# Editing a minibinder against a bS18 acetyltransferase

A phenylalanine in a loop of the target offers its ring to the first helix of an 89-residue minibinder. That target is [ribosomal protein bS18]-alanine N-acetyltransferase from Erysipelotrichaceae. All structures and effects described here come from computer predictions, and none is confirmed by experiment.

Target sequence: MILREMKLDDLDAVLEIENEAFSDHWPRTAYEYEISENEFSTAFVAVDGEQIVGAAVSYLIFDDAQIATIAVRKSHQGQGIGSLMMDKIVQDADAAGCSTLSLEVRISNTPAIKLYEKYGFINVNIRKGYYADGEDAYLMIKPLGGQTAWVD

Starting binder: HEESDEEREERREKRKEQQLKVFDMQRKLKIAMRPGKAEAIEEVVDDLKEMVEEDPDAGKEAVERLISFVKAWGDHDRIMGILRNFLGK

In silico complex, binder last:
């Protein structure tokens, strides 16, 4: 299992994962934009042998990081792939000196919320009607870059 | 002519604020591209007017980024027309 840069040739597989995971689908052209044009963007895939089994896009905007999208192929869920991708996003944000990492998640997506809570994300706000079907999102934020000085 | 440390920090913070504002406008545009939600564009237009008045070069850059975003996410004719008007002609 390895993580590597997302390439345009990956997009058929990435869109399969997108269509399985979300009702508000990213179009192919949105992924193309993130790969080729958005200088703040990191797009990557999780690969098992030659099969793409996960996809994510994150942003590093000066000292603020954001998770734009993250998904695991349904057939490969429950194998720690989501955690592997999250570990990379957190490591990249820490290495860049970011002070926060944020994301939005459907208030109904309990499995995702629990995963994010395990990674130290805290619900800080609700974005009303954020999704196309009118569902609200939690805005969740993980503090980064702090030393353990408040522990000592 | 050499930029002071204070001037450098102020310029960095201004660029950060401008880029975060562009991301916020992108979020609002995704809403405005939904059926029946076109009125959400008004807040984006107000934000762009303010940015263009305060810093015309940053405002032009912002509009160009928003056009690329709209093309990527939906290529919405009315919103594209509004955005292109900020570039003139």
């Amino acid at each position: 299992m390895i993580l590597r840069e997302m390439k345009l040739d990956d997009l058929d597989a990435v869109l399969e994962i997108e269509n399985e995971a979300f009702s508000d689908h990213w179009p192919r052209t949105a992924y193309e934009y993130e790969i080729s044009e958005n200088e703040f963007s990191t797009a990557f895939v999780a690969v098992d042998g030659e099969q793409i089994v996960g996809a994510a896009v994150s942003y590093l905007i000066f000292d603020d990081a954001q998770i734009a999208t993250i998904a695991v192929r349904k057939s490969h869920q429950g194998q720690g792939i989501g955690s592997l991708m999250m570990d990379k996003i957190v490591q990249d944000a820490d290495a860049a000196g970011c002070s926060t990492l944020s994301l939005e998640v459907r208030i109904s997506n309990t499995p995702a919320i629990k995963l994010y809570e395990k990674y130290g994300f805290i619900n800080v706000n609700i974005r009303k009607g954020y999704y196309a079907d009118g569902e609200d999102a939690y805005l969740m934020i993980k503090p980064l870059g702090g030393q353990t000085a408040w522990v000592d | 002519h050499e930029e002071s440390d204070e001037e450098r920090e102020e310029r960095r913070e201004k660029r950060k604020e401008q880029q975060l504002k562009v991301f916020d406008m992108q979020r609002k545009l995704k809403i405005a591209m939904r059926p029946g939600k076109a009125e959400a564009i008004e807040e984006v237009v107000d934000d762009l007017k303010e940015m263009v008045e305060e810093d015309p070069d940053a405002g032009k850059e912002a509009v160009e980024r928003l056009i690329s975003f709209v093309k990527a996410w939906g290529d919405h004719d009315r919103i594209m027309g509004i955005l292109r008007n900020f570039l003139g002609k």

The phenylalanine is target Phe62. At the outset, the binder's first helix lies against it and target Phe40, the loop after that helix reaches target Tyr131, and the third helix meets target Ala30 and Tyr33. Every edit is to the binder, and each mutant is built on and compared with the best design so far.

## Glu15 and Leu65

Glutamate in place of Arg15 and leucine in place of Arg65 are expected to reduce affinity sharply. Originally, Arg15 rests against target Phe62, while Arg65, on the third helix, touches target Phe40 and forms a salt bridge with target Glu39. The mutant cannot be placed reliably, but losing positive charge plausibly suits this acidic surface poorly.

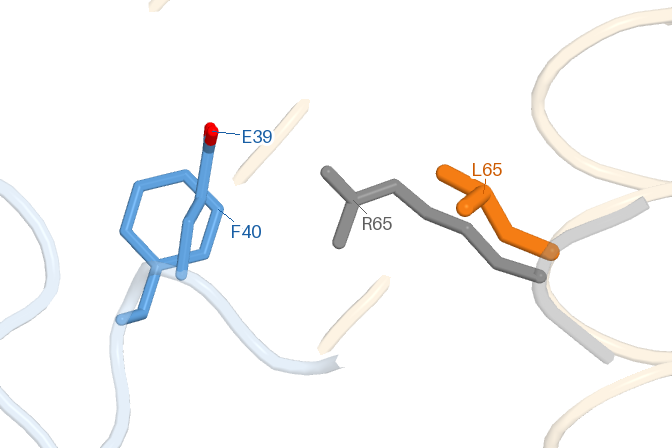
Leucine in place of Arg65 near target Glu39 and Phe40, with the old side chain gray, the new one orange and target residues blue. In every panel, a dashed line is a polar contact in that particular model; some don't hold up in repeat predictions, and the text doesn't count them.

## Lys15 and Lys65

With lysine in place of both Arg15 and Arg65, predicted affinity falls. Neither lysine holds a steady contact, and binder Arg12, Leu20 and Arg27 lose their packing against target Phe62, Ile61 and Tyr130, respectively. Charge alone seems insufficient: arginine's flat guanidinium group may fit aromatic neighbors better.

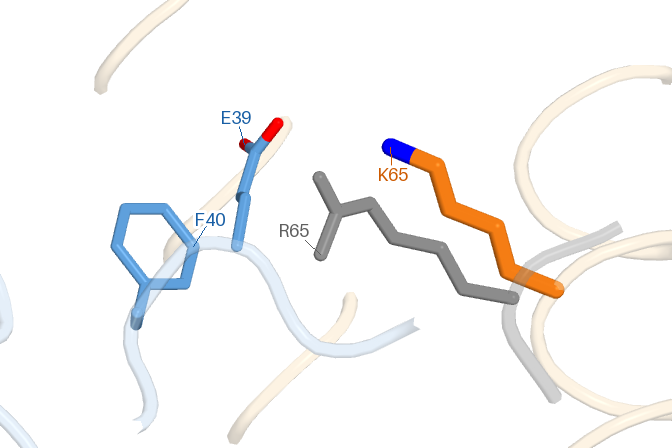
Lysine in place of Arg65, beside target Glu39 and Phe40.

## Gly16 and Phe19

A large loss of affinity is expected from glycine in place of Lys16 and phenylalanine in place of Gln19. No dependable binding arrangement emerges. Glycine gives up a salt bridge to target Asp63 and packing with target Phe62, and may loosen the first helix. Phenylalanine could crowd target Phe40, which Gln19 touches.

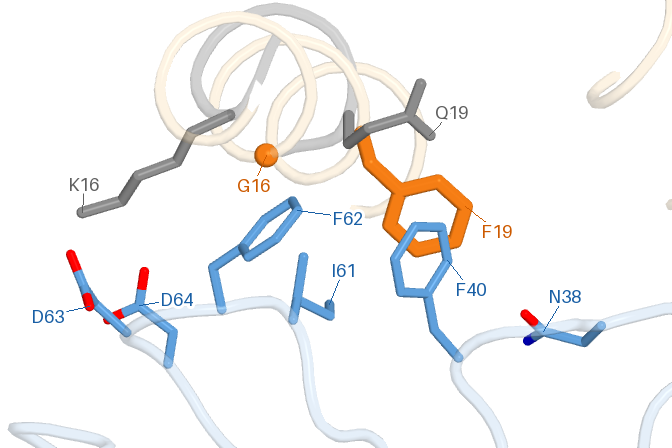
Glycine and phenylalanine in place of Lys16 and Gln19, near target Phe40, Phe62 and Asp63.

## Glu65 and Ile72

Glutamate in place of Arg65, with isoleucine in place of Ala72, is expected to reduce affinity greatly. The new contacts are uncertain, but glutamate could repel target Glu39. Ala72 sits against target Tyr33 while its backbone hydrogen-bonds to target Thr29 and Ala30, a close approach that isoleucine might obstruct.

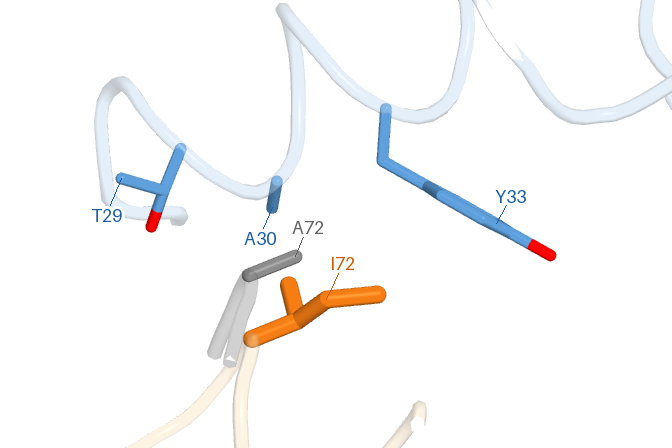
Isoleucine in place of Ala72, with target Thr29, Ala30 and Tyr33.

## His16 and Thr73

Predicted affinity drops steeply with histidine in place of Lys16 and threonine in place of Trp73. The complex cannot be modelled with confidence. Mostly neutral histidine is a weak substitute in the salt bridge to target Asp63, and threonine is probably too small to cover target Trp26, Pro27 and Ala30 as Trp73 does.

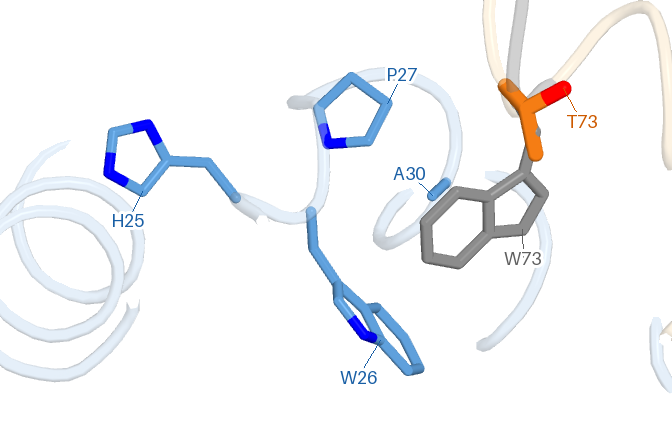
Threonine in place of Trp73, overlaid on the earlier pose near target Trp26, Pro27 and Ala30.

## Tyr26 and Phe65

Tyrosine in place of Gln26 and phenylalanine in place of Arg65 are expected to weaken binding severely. Gln26, on the first helix, only grazes target Tyr33. Phenylalanine cannot pair with target Glu39, and either ring might add awkward bulk, but the uncertain placement leaves the cause open.

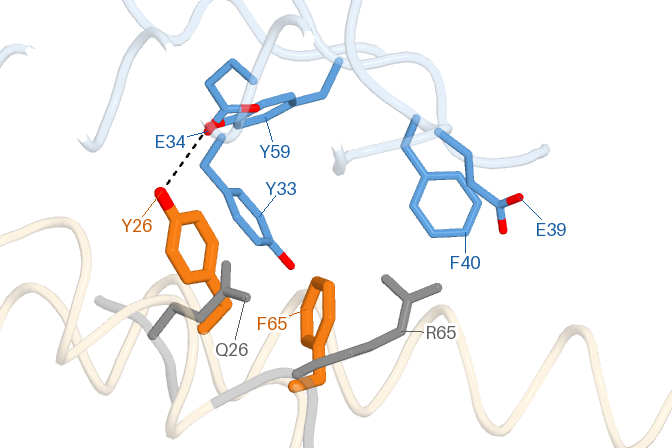
Tyrosine and phenylalanine in place of Gln26 and Arg65, near target Tyr33, Glu39 and Phe40.

## Asp27 and Val34

The mutant with aspartate in place of Arg27 and valine in place of Arg34 has lower predicted affinity. Arg27 lies against target Tyr130 and the like-charged target Arg127. Aspartate hydrogen-bonds to that tyrosine but approaches target Glu104, which may repel it. In the binder's loop, valine keeps contact with target Ala132 but loses arginine's packing with target Tyr131 and its hydrogen bonds to the target backbone from Gly129 to Tyr131. The starting binder remains the best design so far.

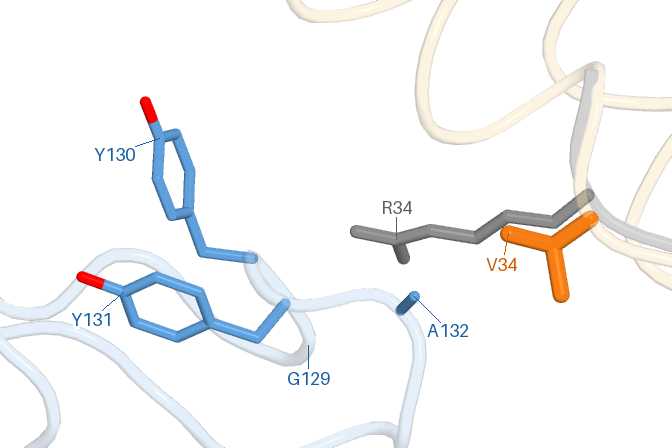
Valine in place of Arg34, beside target Gly129 through Ala132.

## Tyr12 and Tyr73

Tyrosine in place of both Arg12 and Trp73 is expected to enhance affinity greatly. Tyr12 lies against target Phe62, as arginine does. Tyr73 lets go of target Pro27, keeps target Trp26 and Ala30, and adds a hydrogen bond to target Glu34. Ring-to-ring packing at 12 and a well-placed hydroxyl at 73 could each contribute. Both edits are carried forward.

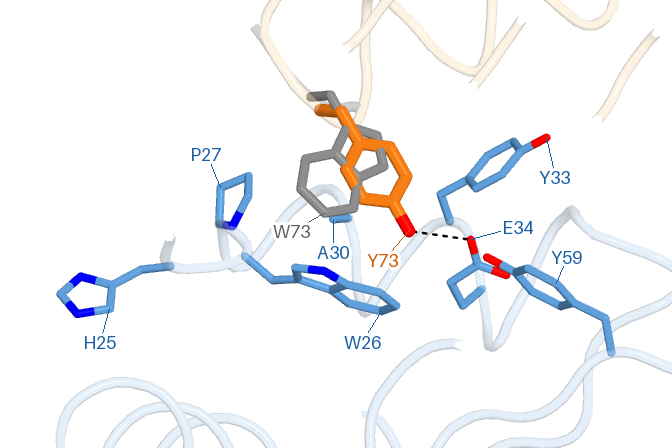
Tyrosine in place of Trp73, near target Trp26, Ala30 and Glu34.

## Asp2 and Trp34

Aspartate in place of Glu2 and tryptophan in place of Arg34 leave predicted affinity essentially unchanged. Position 2 has no lasting target contact in either form. Tryptophan retains only target Ala132, suggesting that arginine's hydrogen bonds to the target backbone are replaceable. This mutant is not kept.

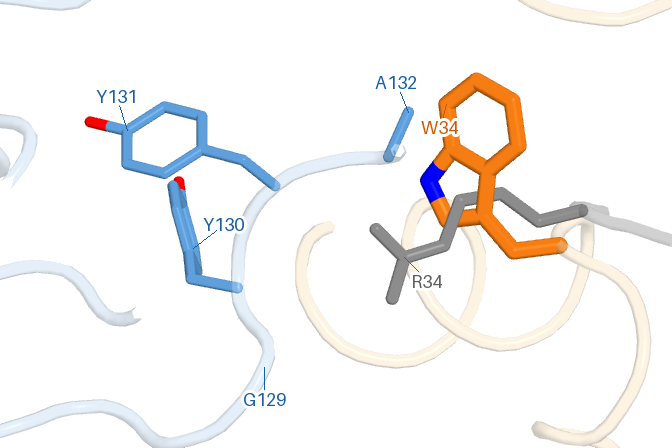
Tryptophan in place of Arg34, alongside target Gly129 through Ala132.

## Gln34 and His73

Together, glutamine in place of Arg34 and histidine in place of Tyr73 are expected to reduce affinity sharply. Glutamine touches target Ala132 and bonds to the backbone of target Tyr130, but loses target Tyr131. Histidine keeps target Ala30 while losing target Trp26 and Glu34. These losses apparently outweigh the bonds gained from binder Lys37 to the backbone of target Gly129 and from binder Arg65 to target Glu39.

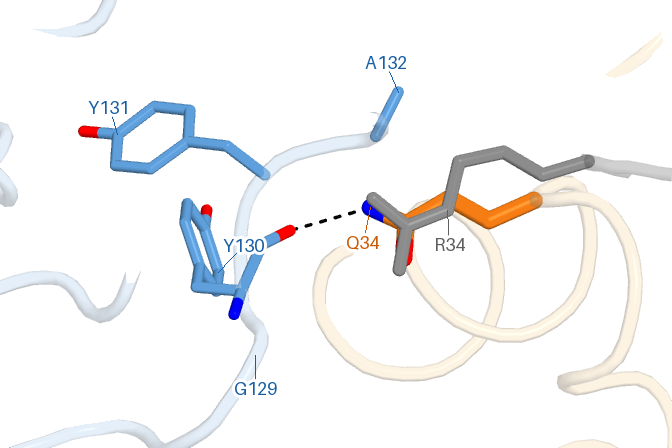
Glutamine in place of Arg34, beside target Gly129 through Ala132.

## Met19 and Trp34

Methionine in place of Gln19, with tryptophan in place of Arg34, is expected to enhance affinity. Like glutamine, methionine contacts target Phe40 and Phe62, but it is more hydrophobic. Tryptophan gives up arginine's hydrogen bonds and rests on target Tyr131 and Ala132. Binder Ile31 now reaches target Tyr130, and Arg65 trades target Phe40 for a salt bridge with target Glu39.

Since Trp34 makes little difference alongside Asp2, Met19 is the likelier contributor, though the edits may cooperate. Both join the best design so far.

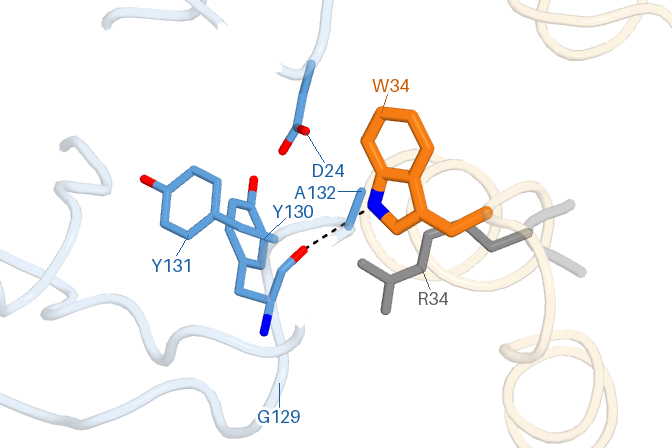
Tryptophan in place of Arg34, near target Tyr130, Tyr131 and Ala132.

## His26 and Ser72

Much weaker binding is predicted for histidine in place of Gln26 and serine in place of Ala72. Both positions keep their contacts, so these do not explain the loss. The effect may be indirect: binder Tyr73 now touches target Pro27 and loses target Trp26 and Glu34.

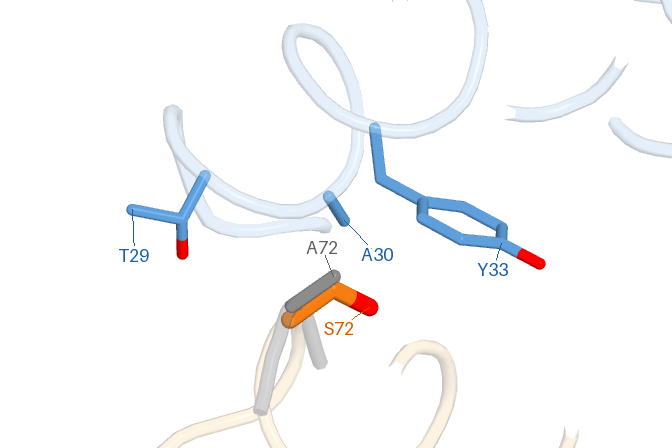
Serine in place of Ala72, with target Thr29, Ala30 and Tyr33.

## Pro27 and His73

Proline in place of Arg27 and histidine in place of Tyr73 are expected to reduce affinity. In the best design so far, Arg27 forms a salt bridge with target Glu104. Proline loses this and the contact with target Tyr130, and may distort the helix. Histidine still touches target Trp26 and Ala30 but again lacks the hydrogen bond to target Glu34, perhaps because it is shorter than tyrosine.

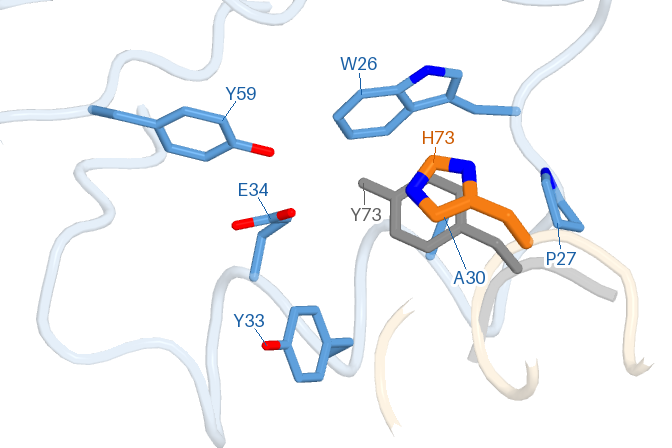
Histidine in place of Tyr73, near target Trp26, Ala30 and Glu34.

## Trp27 and Gln73

With tryptophan in place of Arg27 and glutamine in place of Tyr73, expected affinity plunges. The binder finds no trustworthy position. Tryptophan has no charge to offer target Glu104, and glutamine has no ring to set against target Trp26, so either edit could be responsible.

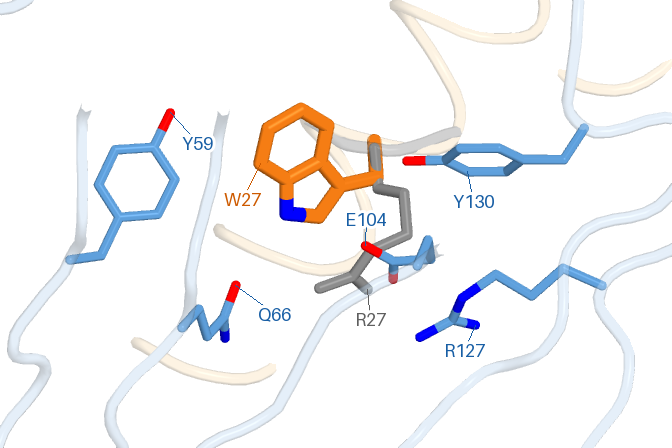
Tryptophan in place of Arg27, overlaid on the earlier pose near target Glu104, Arg127 and Tyr130.

## Ile30 and Met31

Isoleucine in place of Lys30 and methionine in place of Ile31 are expected to reduce affinity greatly. Late in the first helix, Lys30 merely brushes target Trp26, while Ile31 leans on target Tyr130. These modest contacts do not readily explain the drop, and the mutant yields no reliable complex to inspect.

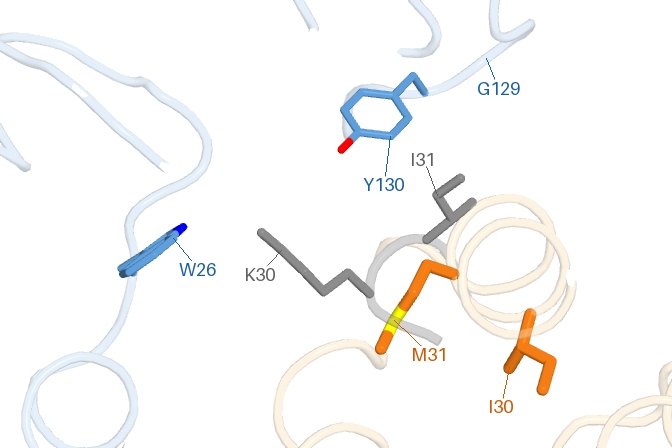
Isoleucine and methionine in place of Lys30 and Ile31, overlaid on the earlier pose near target Trp26 and Tyr130.

## Met26 and Met65

Putting methionine in place of both Gln26 and Arg65 lowers predicted affinity. Position 26 still only skims target Tyr33. Met65 gains packing against target Phe40 but forfeits the salt bridge to target Glu39, which appears to be a poor exchange.

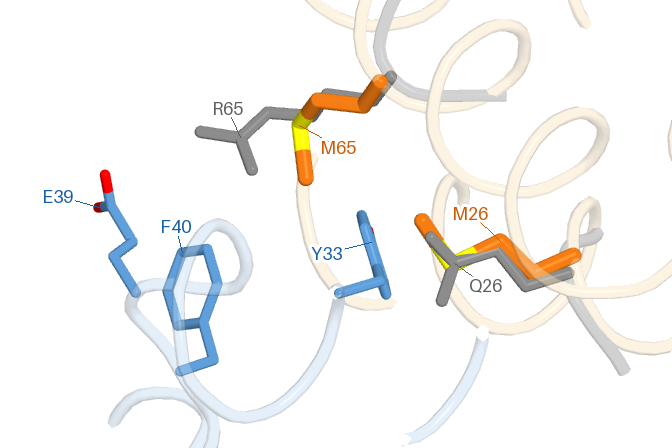
Methionine in place of Gln26 and Arg65, with target Tyr33, Glu39 and Phe40.

## Lys20 and Leu23

Lysine in place of Leu20 and leucine in place of Phe23 are expected to reduce affinity. In the first helix, lysine swaps packing against target Ile61 and Asp64 for salt bridges to target Asp63 and Asp64. Phe23 spans target Phe40, Tyr59 and Ile61, whereas leucine reaches only the last. The new charge pairs seemingly cannot repay the lost hydrophobic contact.

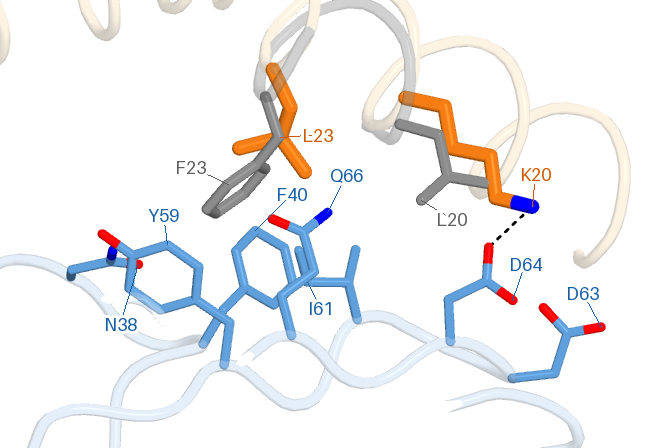
Lysine and leucine in place of Leu20 and Phe23, near target Phe40, Tyr59, Ile61, Asp63 and Asp64.

## Ile72 and Ser73

A steep fall in predicted affinity accompanies isoleucine in place of Ala72 and serine in place of Tyr73. The resulting geometry is uncertain. Isoleucine may crowd the approach to target Thr29 and Ala30, while serine offers a hydroxyl without the ring that carries it toward target Glu34.

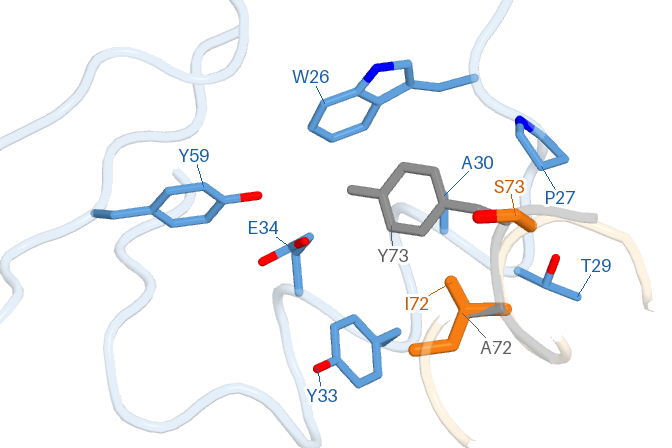
Isoleucine and serine in place of Ala72 and Tyr73, overlaid on the earlier pose near target Trp26, Ala30 and Glu34.

## Tyr12, Met19, Trp34 and Tyr73 together

The best design overall has tyrosine in place of Arg12 and Trp73, methionine in place of Gln19, and tryptophan in place of Arg34. Its interface is confidently modelled, and these edits together are expected to enhance affinity greatly over the start.

Final binder: HEESDEEREERYEKRKEQMLKVFDMQRKLKIAMWPGKAEAIEEVVDDLKEMVEEDPDAGKEAVERLISFVKAYGDHDRIMGILRNFLGK

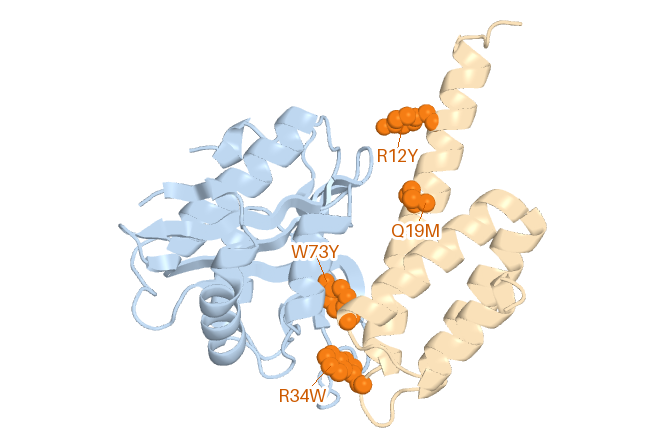
The final complex, with the target pale blue, the binder pale orange and side chains that differ from the start as orange spheres.

## What this target wants from a binder

Along the first helix, the predictions favor a hydrophobic face: Tyr12, Met19, Leu20 and Phe23 cover the patch formed by target Phe40, Tyr59, Ile61 and Phe62. Further on, binder Ile31 meets target Tyr130, and a large side chain at 34, tryptophan or arginine, suits target Tyr131 and Ala132.

They also favor keeping Arg15 against target Phe62, with positively charged Lys16, Arg27 and Arg65 facing target Asp63, Glu104 and Glu39, respectively. On the third helix, the preferred pairing is a small alanine at 72, whose backbone bonds to the target, and a tyrosine at 73 that reaches both target Trp26 and Glu34.

Because the edits come in pairs, individual preferences remain inferences. Still, the predictions argue against replacing Arg65, even with lysine, enlarging Ala72, shrinking the aromatic side chains at 23 and 73, putting glycine or proline in the first helix, or setting acidic residues opposite the target's own.